Q: The target is a DUF2513 domain-containing protein from Bacillus: MKRNIELQKEILLFLEEKEDIKPLPVECMNLPSITVEDTTDPNFIPLFYQVKLLKEEGLIEANISNGDCHTVFNLTSSGQDKVQFIKNDTLFNRTLDVFKKQALPITITLLADYAKSGSVILTV

The starting design is a 76-residue minibinder: HLSEEERAKLEKELRQARHNRRKNKRLYKKTKASLKKMGPGNQSEDAQMKRLKLAAFKDGEQNYKERAEELVRMLQ

Here is the predicted structure of the unmutated complex.
Amino acid sequence: MKRNIELQKEILLFLEEKEDIKPLPVECMNLPSITVEDTTDPNFIPLFYQVKLLKEEGLIEANISNGDCHTVFNLTSSGQDKVQFIKNDTLFNRTLDVFKKQALPITITLLADYAKSGSVILTV
Amino acid sequence: HLSEEERAKLEKELRQARHNRRKNKRLYKKTKASLKKMGPGNQSEDAQMKRLKLAAFKDGEQNYKERAEELVRMLQ
């Protein structure tokens, strides 16, 4: 499974709009590019993987387990900071294009840090 | 008066809101039927997950209905 930066952008924007702190099953997120009906949907595992990557990056709060109970909660403080960058579509797409042309590692954090400072900080 | 760009953006948002409303309504009905087959007193983790989904889909349908109504007013 591969990192899907566009789907990660959608997840972050959805969680910014979420107005409660209740757990939400991963498949219940309303995302523009993907519909997942239940955990047997072929799109479930790809979506779950992006949630796992975002949690590992420290951008979202989620309960990830090997069982059937996978939920998302909210953006972290770091996630709130990064979402401000991704709301600017022109800046986001320009930054992503720069990273693709230079074959740089592509994560939300690296893109946002580049957009903020004009340079790439590759310390991880 | 709305620019062409502003109108196109709002119309895209309206289509997305209506799509999400229909999705949540459909999935609410599917989840409710599945939960009914499991029995009203079922306390399994699977049944509890379906109750969480049911609440999420009910809230989602209402929220996107209200968003669509707001967008229609903005386009008038």

What is the site like?

A: It is mostly loops and rich in acids. It includes the target's Glu27, Glu37, Asp38 and Asp68, along with Lys22, Pro23, Pro25, Cys28, Asn30 and Cys69. All structures and changes in binding here are predictions, not measurements. Each variant is compared with the parent sequence, the best design up to that point.

Q: The first variant has leucine in place of Gln16 in the binder's first helix, and tryptophan in place of Tyr64 in its second. The starting design has no reliable placement on the target, so its contacts are unknown. True or false: the variant binds less tightly.

A: True, it is predicted to bind less tightly. Its placement is also uncertain, so no contact explains why.

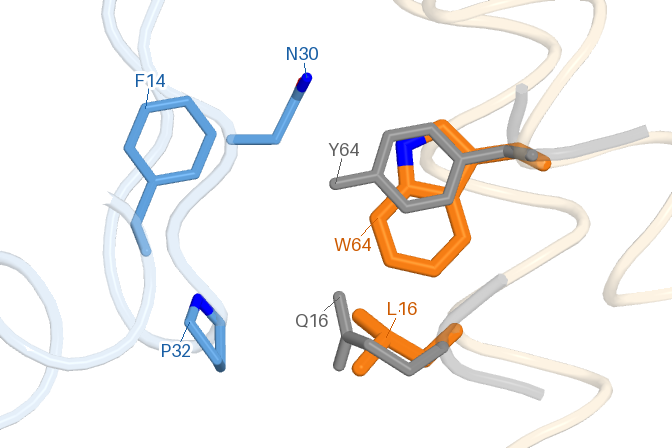
Leucine in place of Gln16 and tryptophan in place of Tyr64, with old side chains gray, new ones orange, and target Phe14, Asn30 and Pro32 blue. Here and below, any dashes link polar atoms that lie close in one sampled model; the discussion ignores those that don't recur across predictions.

Q: Does arginine in place of Gln16, with methionine in place of Arg26, both in the first helix, help or hurt?

A: It hurts predicted binding. The pair moves a positive charge along the helix, but no clear binding mode emerges.

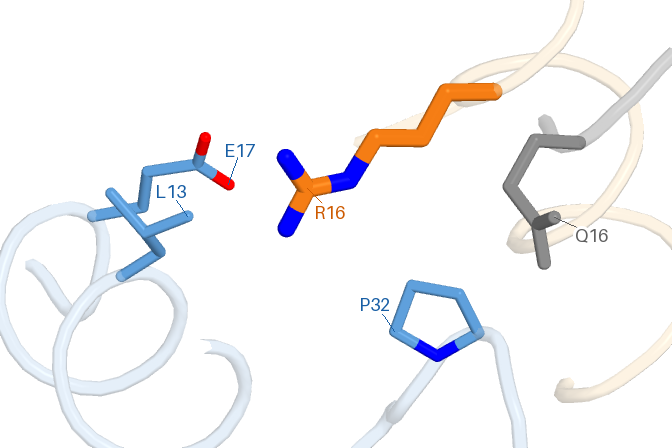
Arginine in place of Gln16, with target Leu13, Glu17 and Pro32.

Q: Pick the word for binding with valine in place of Ala56, in the second helix: stronger or weaker?

A: Weaker, as modelled, and still without dependable contacts. Valine suits helices less well than alanine, which may contribute.

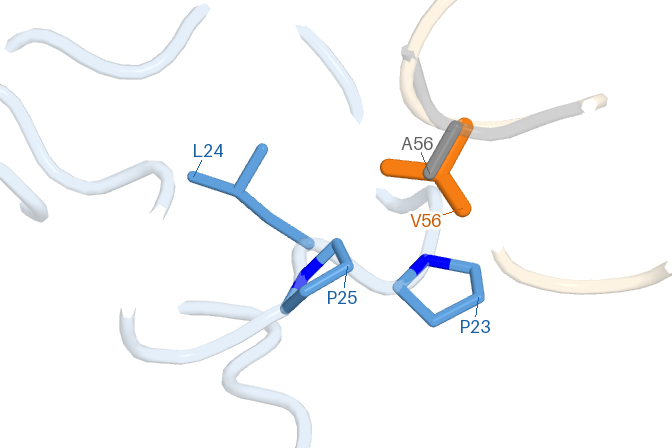
Valine in place of Ala56, with target Pro23, Leu24 and Pro25, the old binder overlaid on the new pose.

Q: Would you expect arginine in place of Ala56 to destabilise the complex?

A: Yes, the complex is predicted to be less stable. Where this long, charged side chain would sit is unresolved.

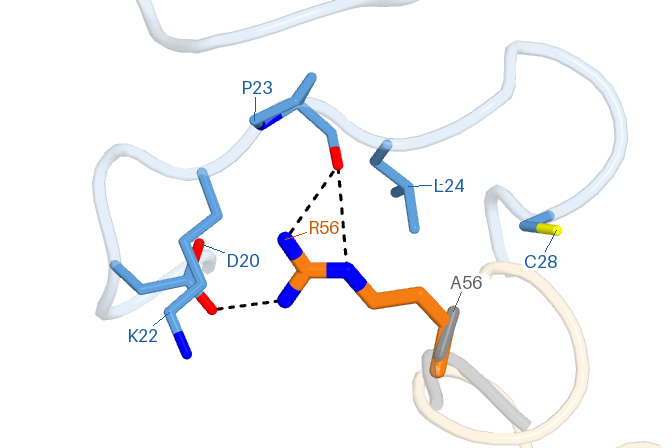
Arginine in place of Ala56, with target Asp20, Lys22 and Pro23.

Q: Would tyrosine in place of Lys30, in the first helix, plus lysine in place of Ala56 make the binder better?

A: Probably not; it looks worse in the prediction. The placement remains unclear, and neither substitution can be blamed alone.

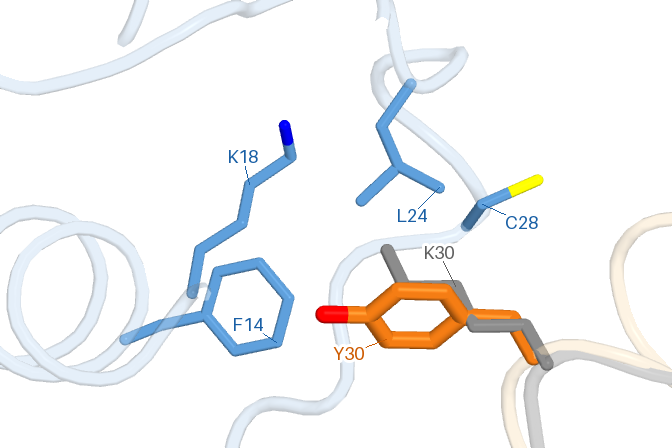
Tyrosine in place of Lys30, with target Phe14, Lys18 and Leu24, the old binder overlaid on the new pose.

Q: In the second helix, does arginine in place of Leu52, with leucine in place of Tyr64, make the binder stick better?

A: No, computed binding is worse, and there is no trustworthy interface to supply a reason.

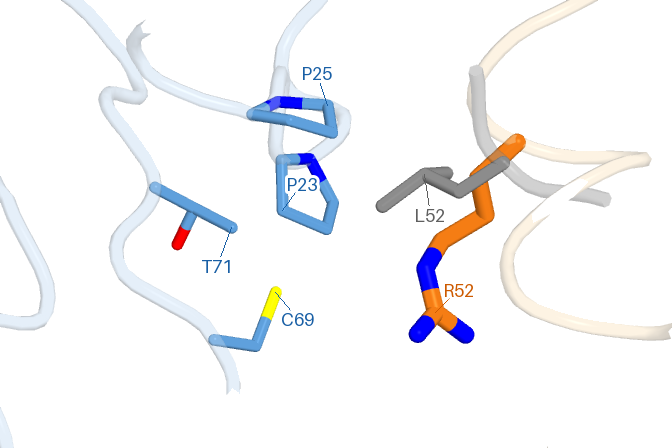
Arginine in place of Leu52, with target Pro23, Pro25, Cys69 and Thr71.

Q: True or false: leucine in place of Lys53, in the second helix, loosens binding.

A: True, according to the prediction. Losing a positive charge could matter against an acidic site, though the geometry is too uncertain to tell. The starting design remains the parent sequence.

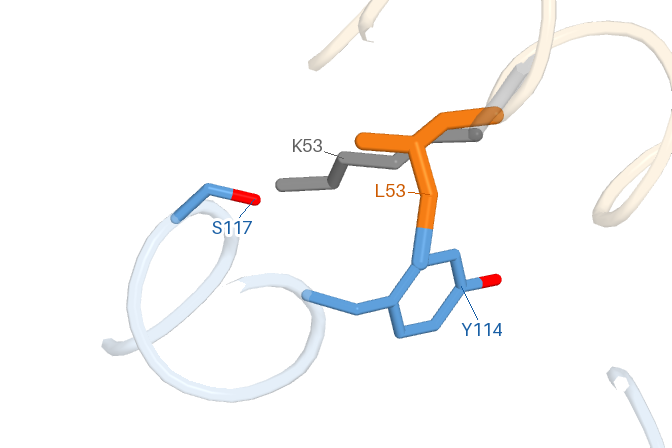
Leucine in place of Lys53, with target Tyr114 and Ser117, the old binder overlaid on the new pose.

Q: Does proline in place of Glu4, early in the first helix, with tyrosine in place of Phe57, in the second, help or hurt?

A: It helps predicted binding greatly, and this variant becomes the parent sequence. The binder now takes a definite position, with Tyr57 against target Cys28, while Pro4 makes no lasting contact. Tyrosine adds a hydroxyl suited to a polar surface, and proline may steady the start of the helix, but their contributions cannot be separated.

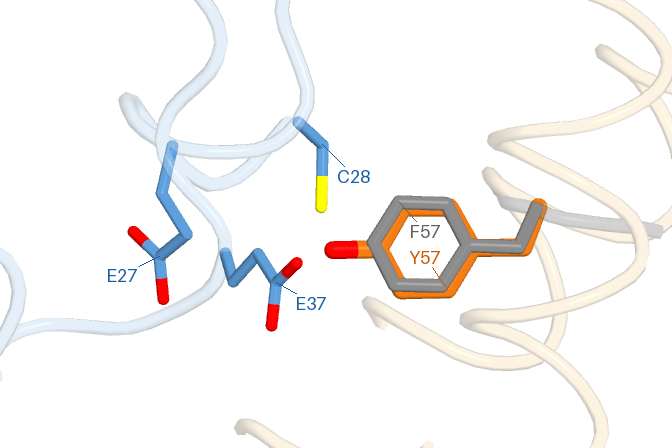
Tyrosine in place of Phe57, with target Glu27, Cys28 and Glu37.

Q: Now take histidine in place of Leu27 and phenylalanine in place of Lys53. Leu27, in the first helix, rests on target Glu37. Lys53 touches target Pro25 and Cys28 and forms a salt bridge with target Glu27. Stronger or weaker?

A: Far weaker, as predicted, and the binder loses its defined position. Removing the salt bridge is a plausible cause, although the histidine may also matter.

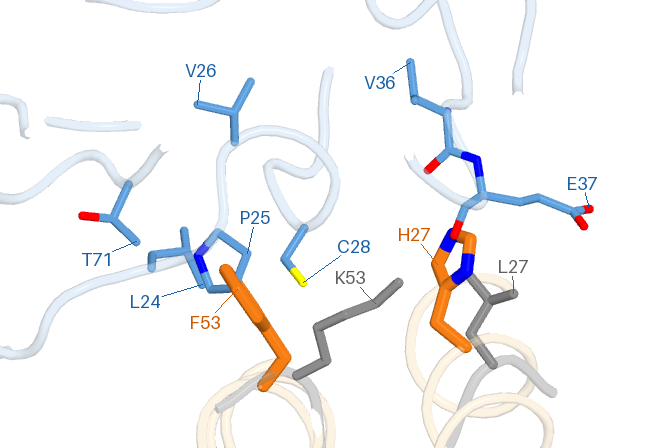
Histidine in place of Leu27 and phenylalanine in place of Lys53, overlaid on the earlier pose, with target Pro25, Cys28 and Glu37.

Q: Would lysine in place of Leu27, beside target Glu37, and asparagine in place of Tyr64, which lies against target Asn30, destabilise the complex?

A: Yes, the predicted destabilisation is large. Yet Lys27 forms salt bridges with target Glu37 and Asp38, and Asn64 hydrogen-bonds to target Asn30. The binder shifts, gaining hydrogen bonds to target Thr35 while its Asn20 and Lys23 lose contacts with target Asn30. The new polar contacts may not repay the lost packing.

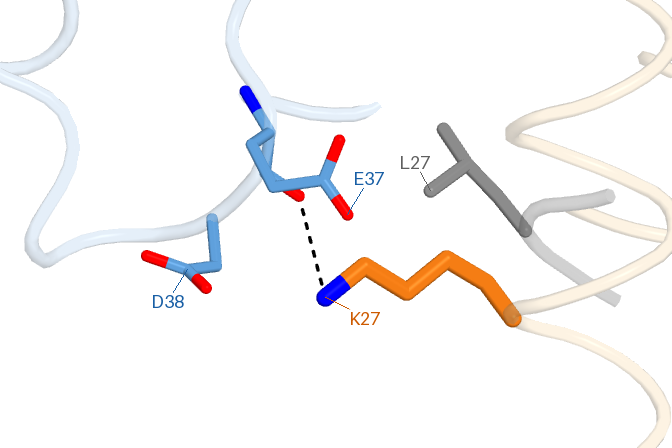
Lysine in place of Leu27, with target Glu37 and Asp38.

Q: Would leucine in place of Lys53, the partner of target Glu27, and arginine in place of Tyr64, the neighbour of target Asn30, make the binder better?

A: Probably not; modelled binding looks much worse, with no settled placement. Leucine cannot form a salt bridge, which may explain part of the loss, but the arginine is not cleared.

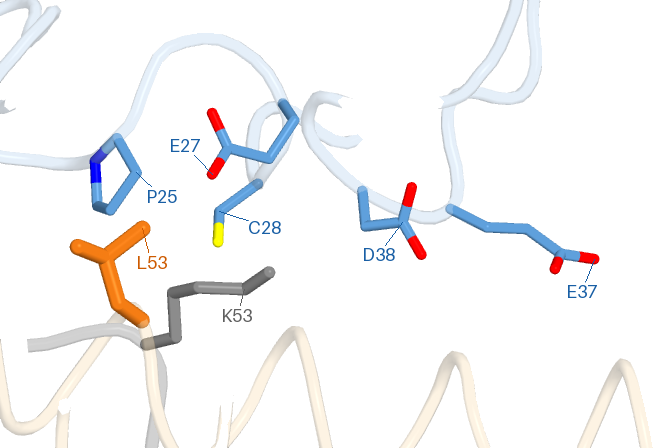
Leucine in place of Lys53, with target Pro25, Glu27 and Cys28.

Q: Consider lysine in place of Asn20 and valine in place of Glu45. Asn20, in the first helix, sits against target Asn30, and Glu45, in the second, grazes target Cys69. Does the binder stick better?

A: No, computed binding is far worse. Lys20 and Tyr64 hydrogen-bond to target Asn30, and Val45 meets target Asp68. However, the binder's Lys23 and Asn24 lose their hydrogen bonds to target Asn30. That rearrangement, or a nonpolar group beside an acid, could be costly.

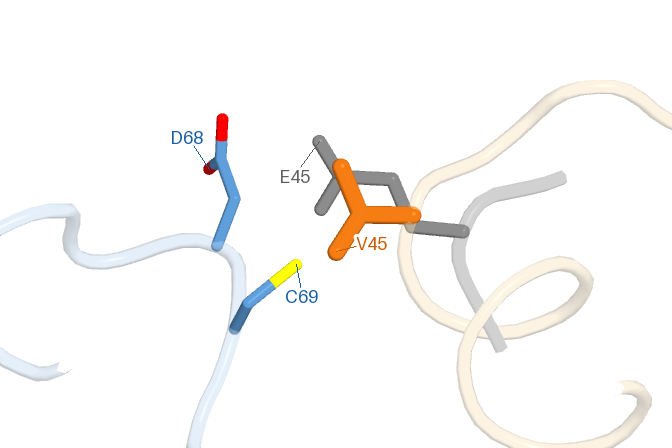
Valine in place of Glu45, with target Asp68 and Cys69.

Q: Next come glutamine in place of Arg21, in the first helix, and aspartate in place of Asn63, in the second. Neither original residue consistently touches the target. True or false: this variant binds less tightly.

A: False; it is predicted to bind more tightly, and both substitutions join the parent sequence. Neither new residue holds a contact either, but the binder shifts. His19 gains a hydrogen bond to target Glu37, Asn20 to target Asn30, and Lys23 to the backbone of target Glu27, leaving target Asn30 and Thr35. The benefit therefore seems indirect.

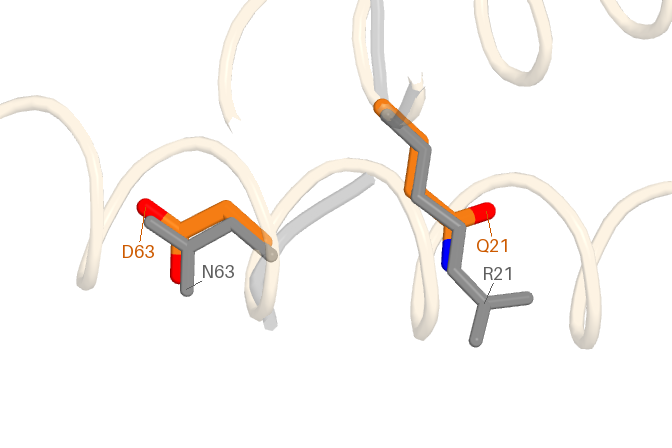
Glutamine in place of Arg21 and aspartate in place of Asn63, the old binder overlaid on the new pose, with no target residue near enough to draw.

Q: In the second helix, Met49 leans on target Ser65 and Cys69. Does asparagine in place of Met49 help or hurt?

A: It helps, by prediction, and is carried forward. Asn49 keeps only the contact with target Cys69. A smaller, polar side chain may suit this loop, though the contacts alone do not explain the gain.

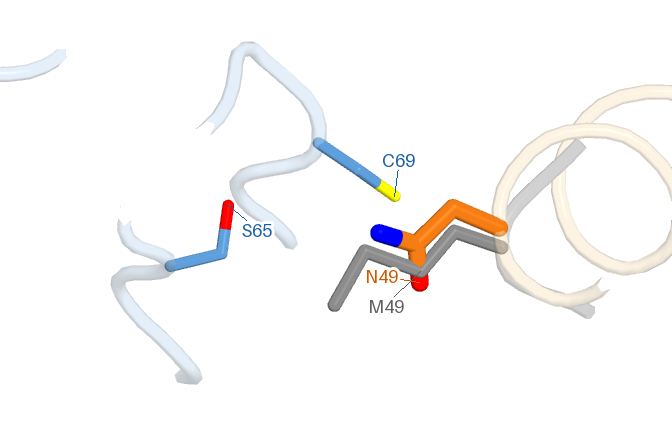
Asparagine in place of Met49, with target Ser65 and Cys69.

Q: What about glutamate in place of both Lys53 and Tyr57? Lys53 now forms salt bridges with target Glu27 and Asp68, while Tyr57 hydrogen-bonds to target Glu27 and touches target Cys28. Stronger or weaker?

A: Much weaker in the prediction, and the binder has no clear seat. Both substitutions put negative charge where the target presents its own, so repulsion is a likely reason.

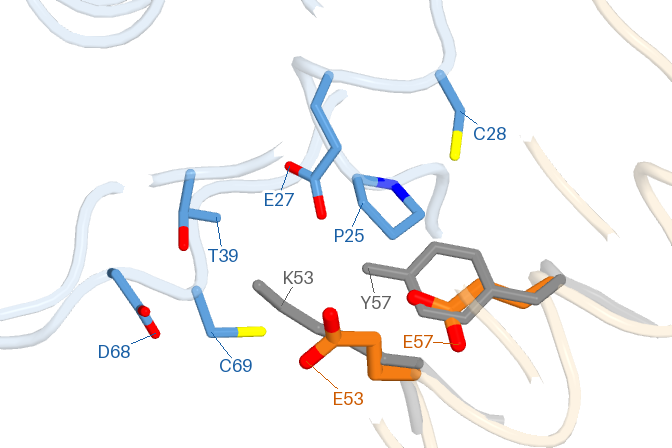
Glutamate in place of Lys53 and Tyr57, overlaid on the earlier pose, with target Glu27, Cys28 and Asp68.

Q: Ala56 nestles against target Pro25. Would you expect glutamate in place of Ala56 to destabilise the complex?

A: Yes, the modelled complex is greatly destabilised. Glu56 reaches target Pro23 as well as Pro25, but these nonpolar rings offer its charge no partner. Valine and arginine also fare worse here in the starting design, suggesting that small size matters.

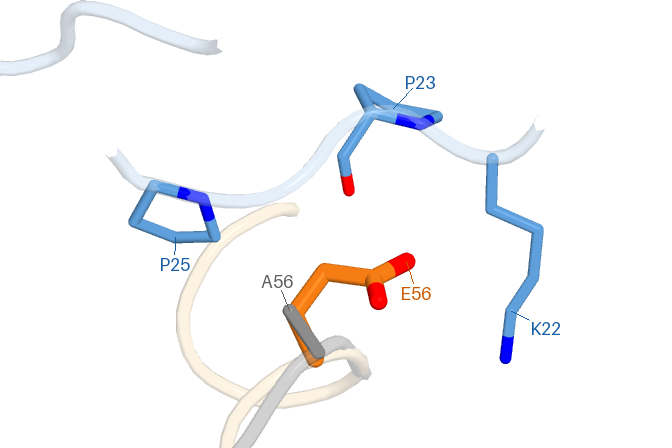
Glutamate in place of Ala56, with target Lys22, Pro23 and Pro25.

Q: Leu27 now rests on target Asp38, and Asp59, in the second helix, forms a salt bridge with target Lys22. Would isoleucine in place of Leu27 and leucine in place of Asp59 improve the binder?

A: Probably not; predicted binding is far worse and the placement becomes uncertain. The lost charge pair may be responsible, or isoleucine's branching near the backbone may fit poorly.

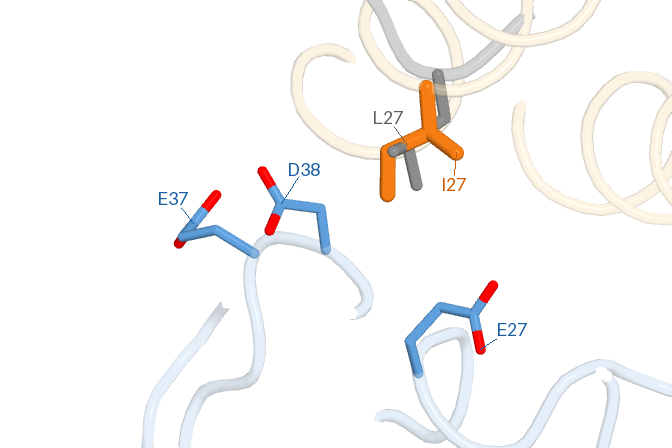
Isoleucine in place of Leu27, overlaid on the earlier pose, with target Glu27, Glu37 and Asp38.

Q: Arg26 forms a salt bridge with target Glu37, and Leu52 lies against target Pro23. Does isoleucine in place of Arg26, with lysine in place of Leu52, make the binder stick better?

A: No, binding is expected to be much worse. Neither new residue keeps a stable contact with the target, so the loss probably reflects the missing salt bridge, the missing nonpolar contact, or both.

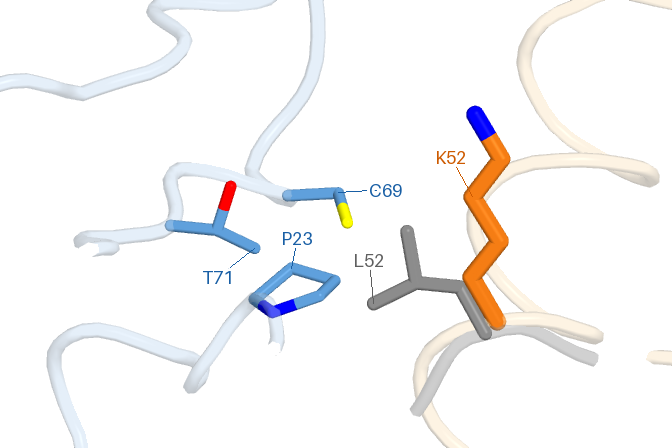
Lysine in place of Leu52, with target Pro23, Cys69 and Thr71.

Q: Which design is best overall?

A: The one with proline in place of Glu4, glutamine in place of Arg21, asparagine in place of Met49, tyrosine in place of Phe57 and aspartate in place of Asn63. It is predicted to bind far better than the starting design, with a confidently modelled interface.

Its sequence is: HLSPEERAKLEKELRQARHNQRKNKRLYKKTKASLKKMGPGNQSEDAQNKRLKLAAYKDGEQDYKERAEELVRMLQ

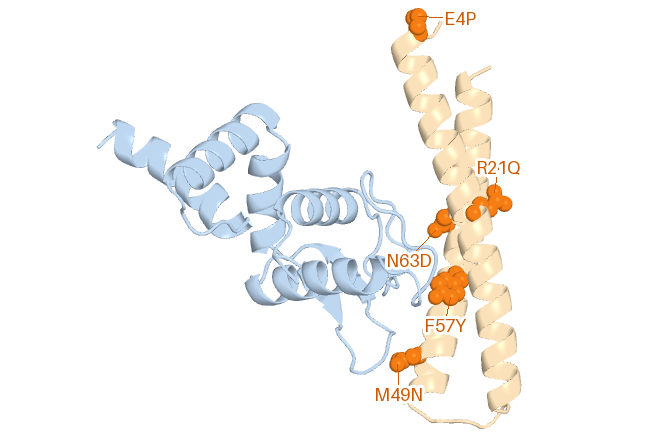
The whole final complex, with the target pale blue, the binder pale orange and side chains that differ from the start as orange spheres.

Q: What does this target want from a binder?

A: The predictions favor positive side chains facing its acids. On the binder's first helix, Arg26 pairs with target Glu37 and Lys30 with target Asp38, which Leu27 also touches. Hydrogen bonds run from His19 to target Glu37, from Asn20 to target Asn30, and from Lys23 to the target backbone at Glu27 and Val36.

On the second helix, they favor Lys53 between target Glu27 and Asp68, Tyr57 at target Glu27 and Cys28, and asparagine over methionine at position 49, beside target Cys69. Nonpolar Leu52 and small Ala56 cover target Pro23 and Pro25, while acidic Asp59 meets target Lys22.

The predictions argue against enlarging Ala56 or removing the charge of Lys53. They also disfavor replacing the binder's Leu27, Leu52 or Tyr64, although that evidence comes only from paired substitutions. New contacts alone do not guarantee better predicted binding, especially when they displace existing ones.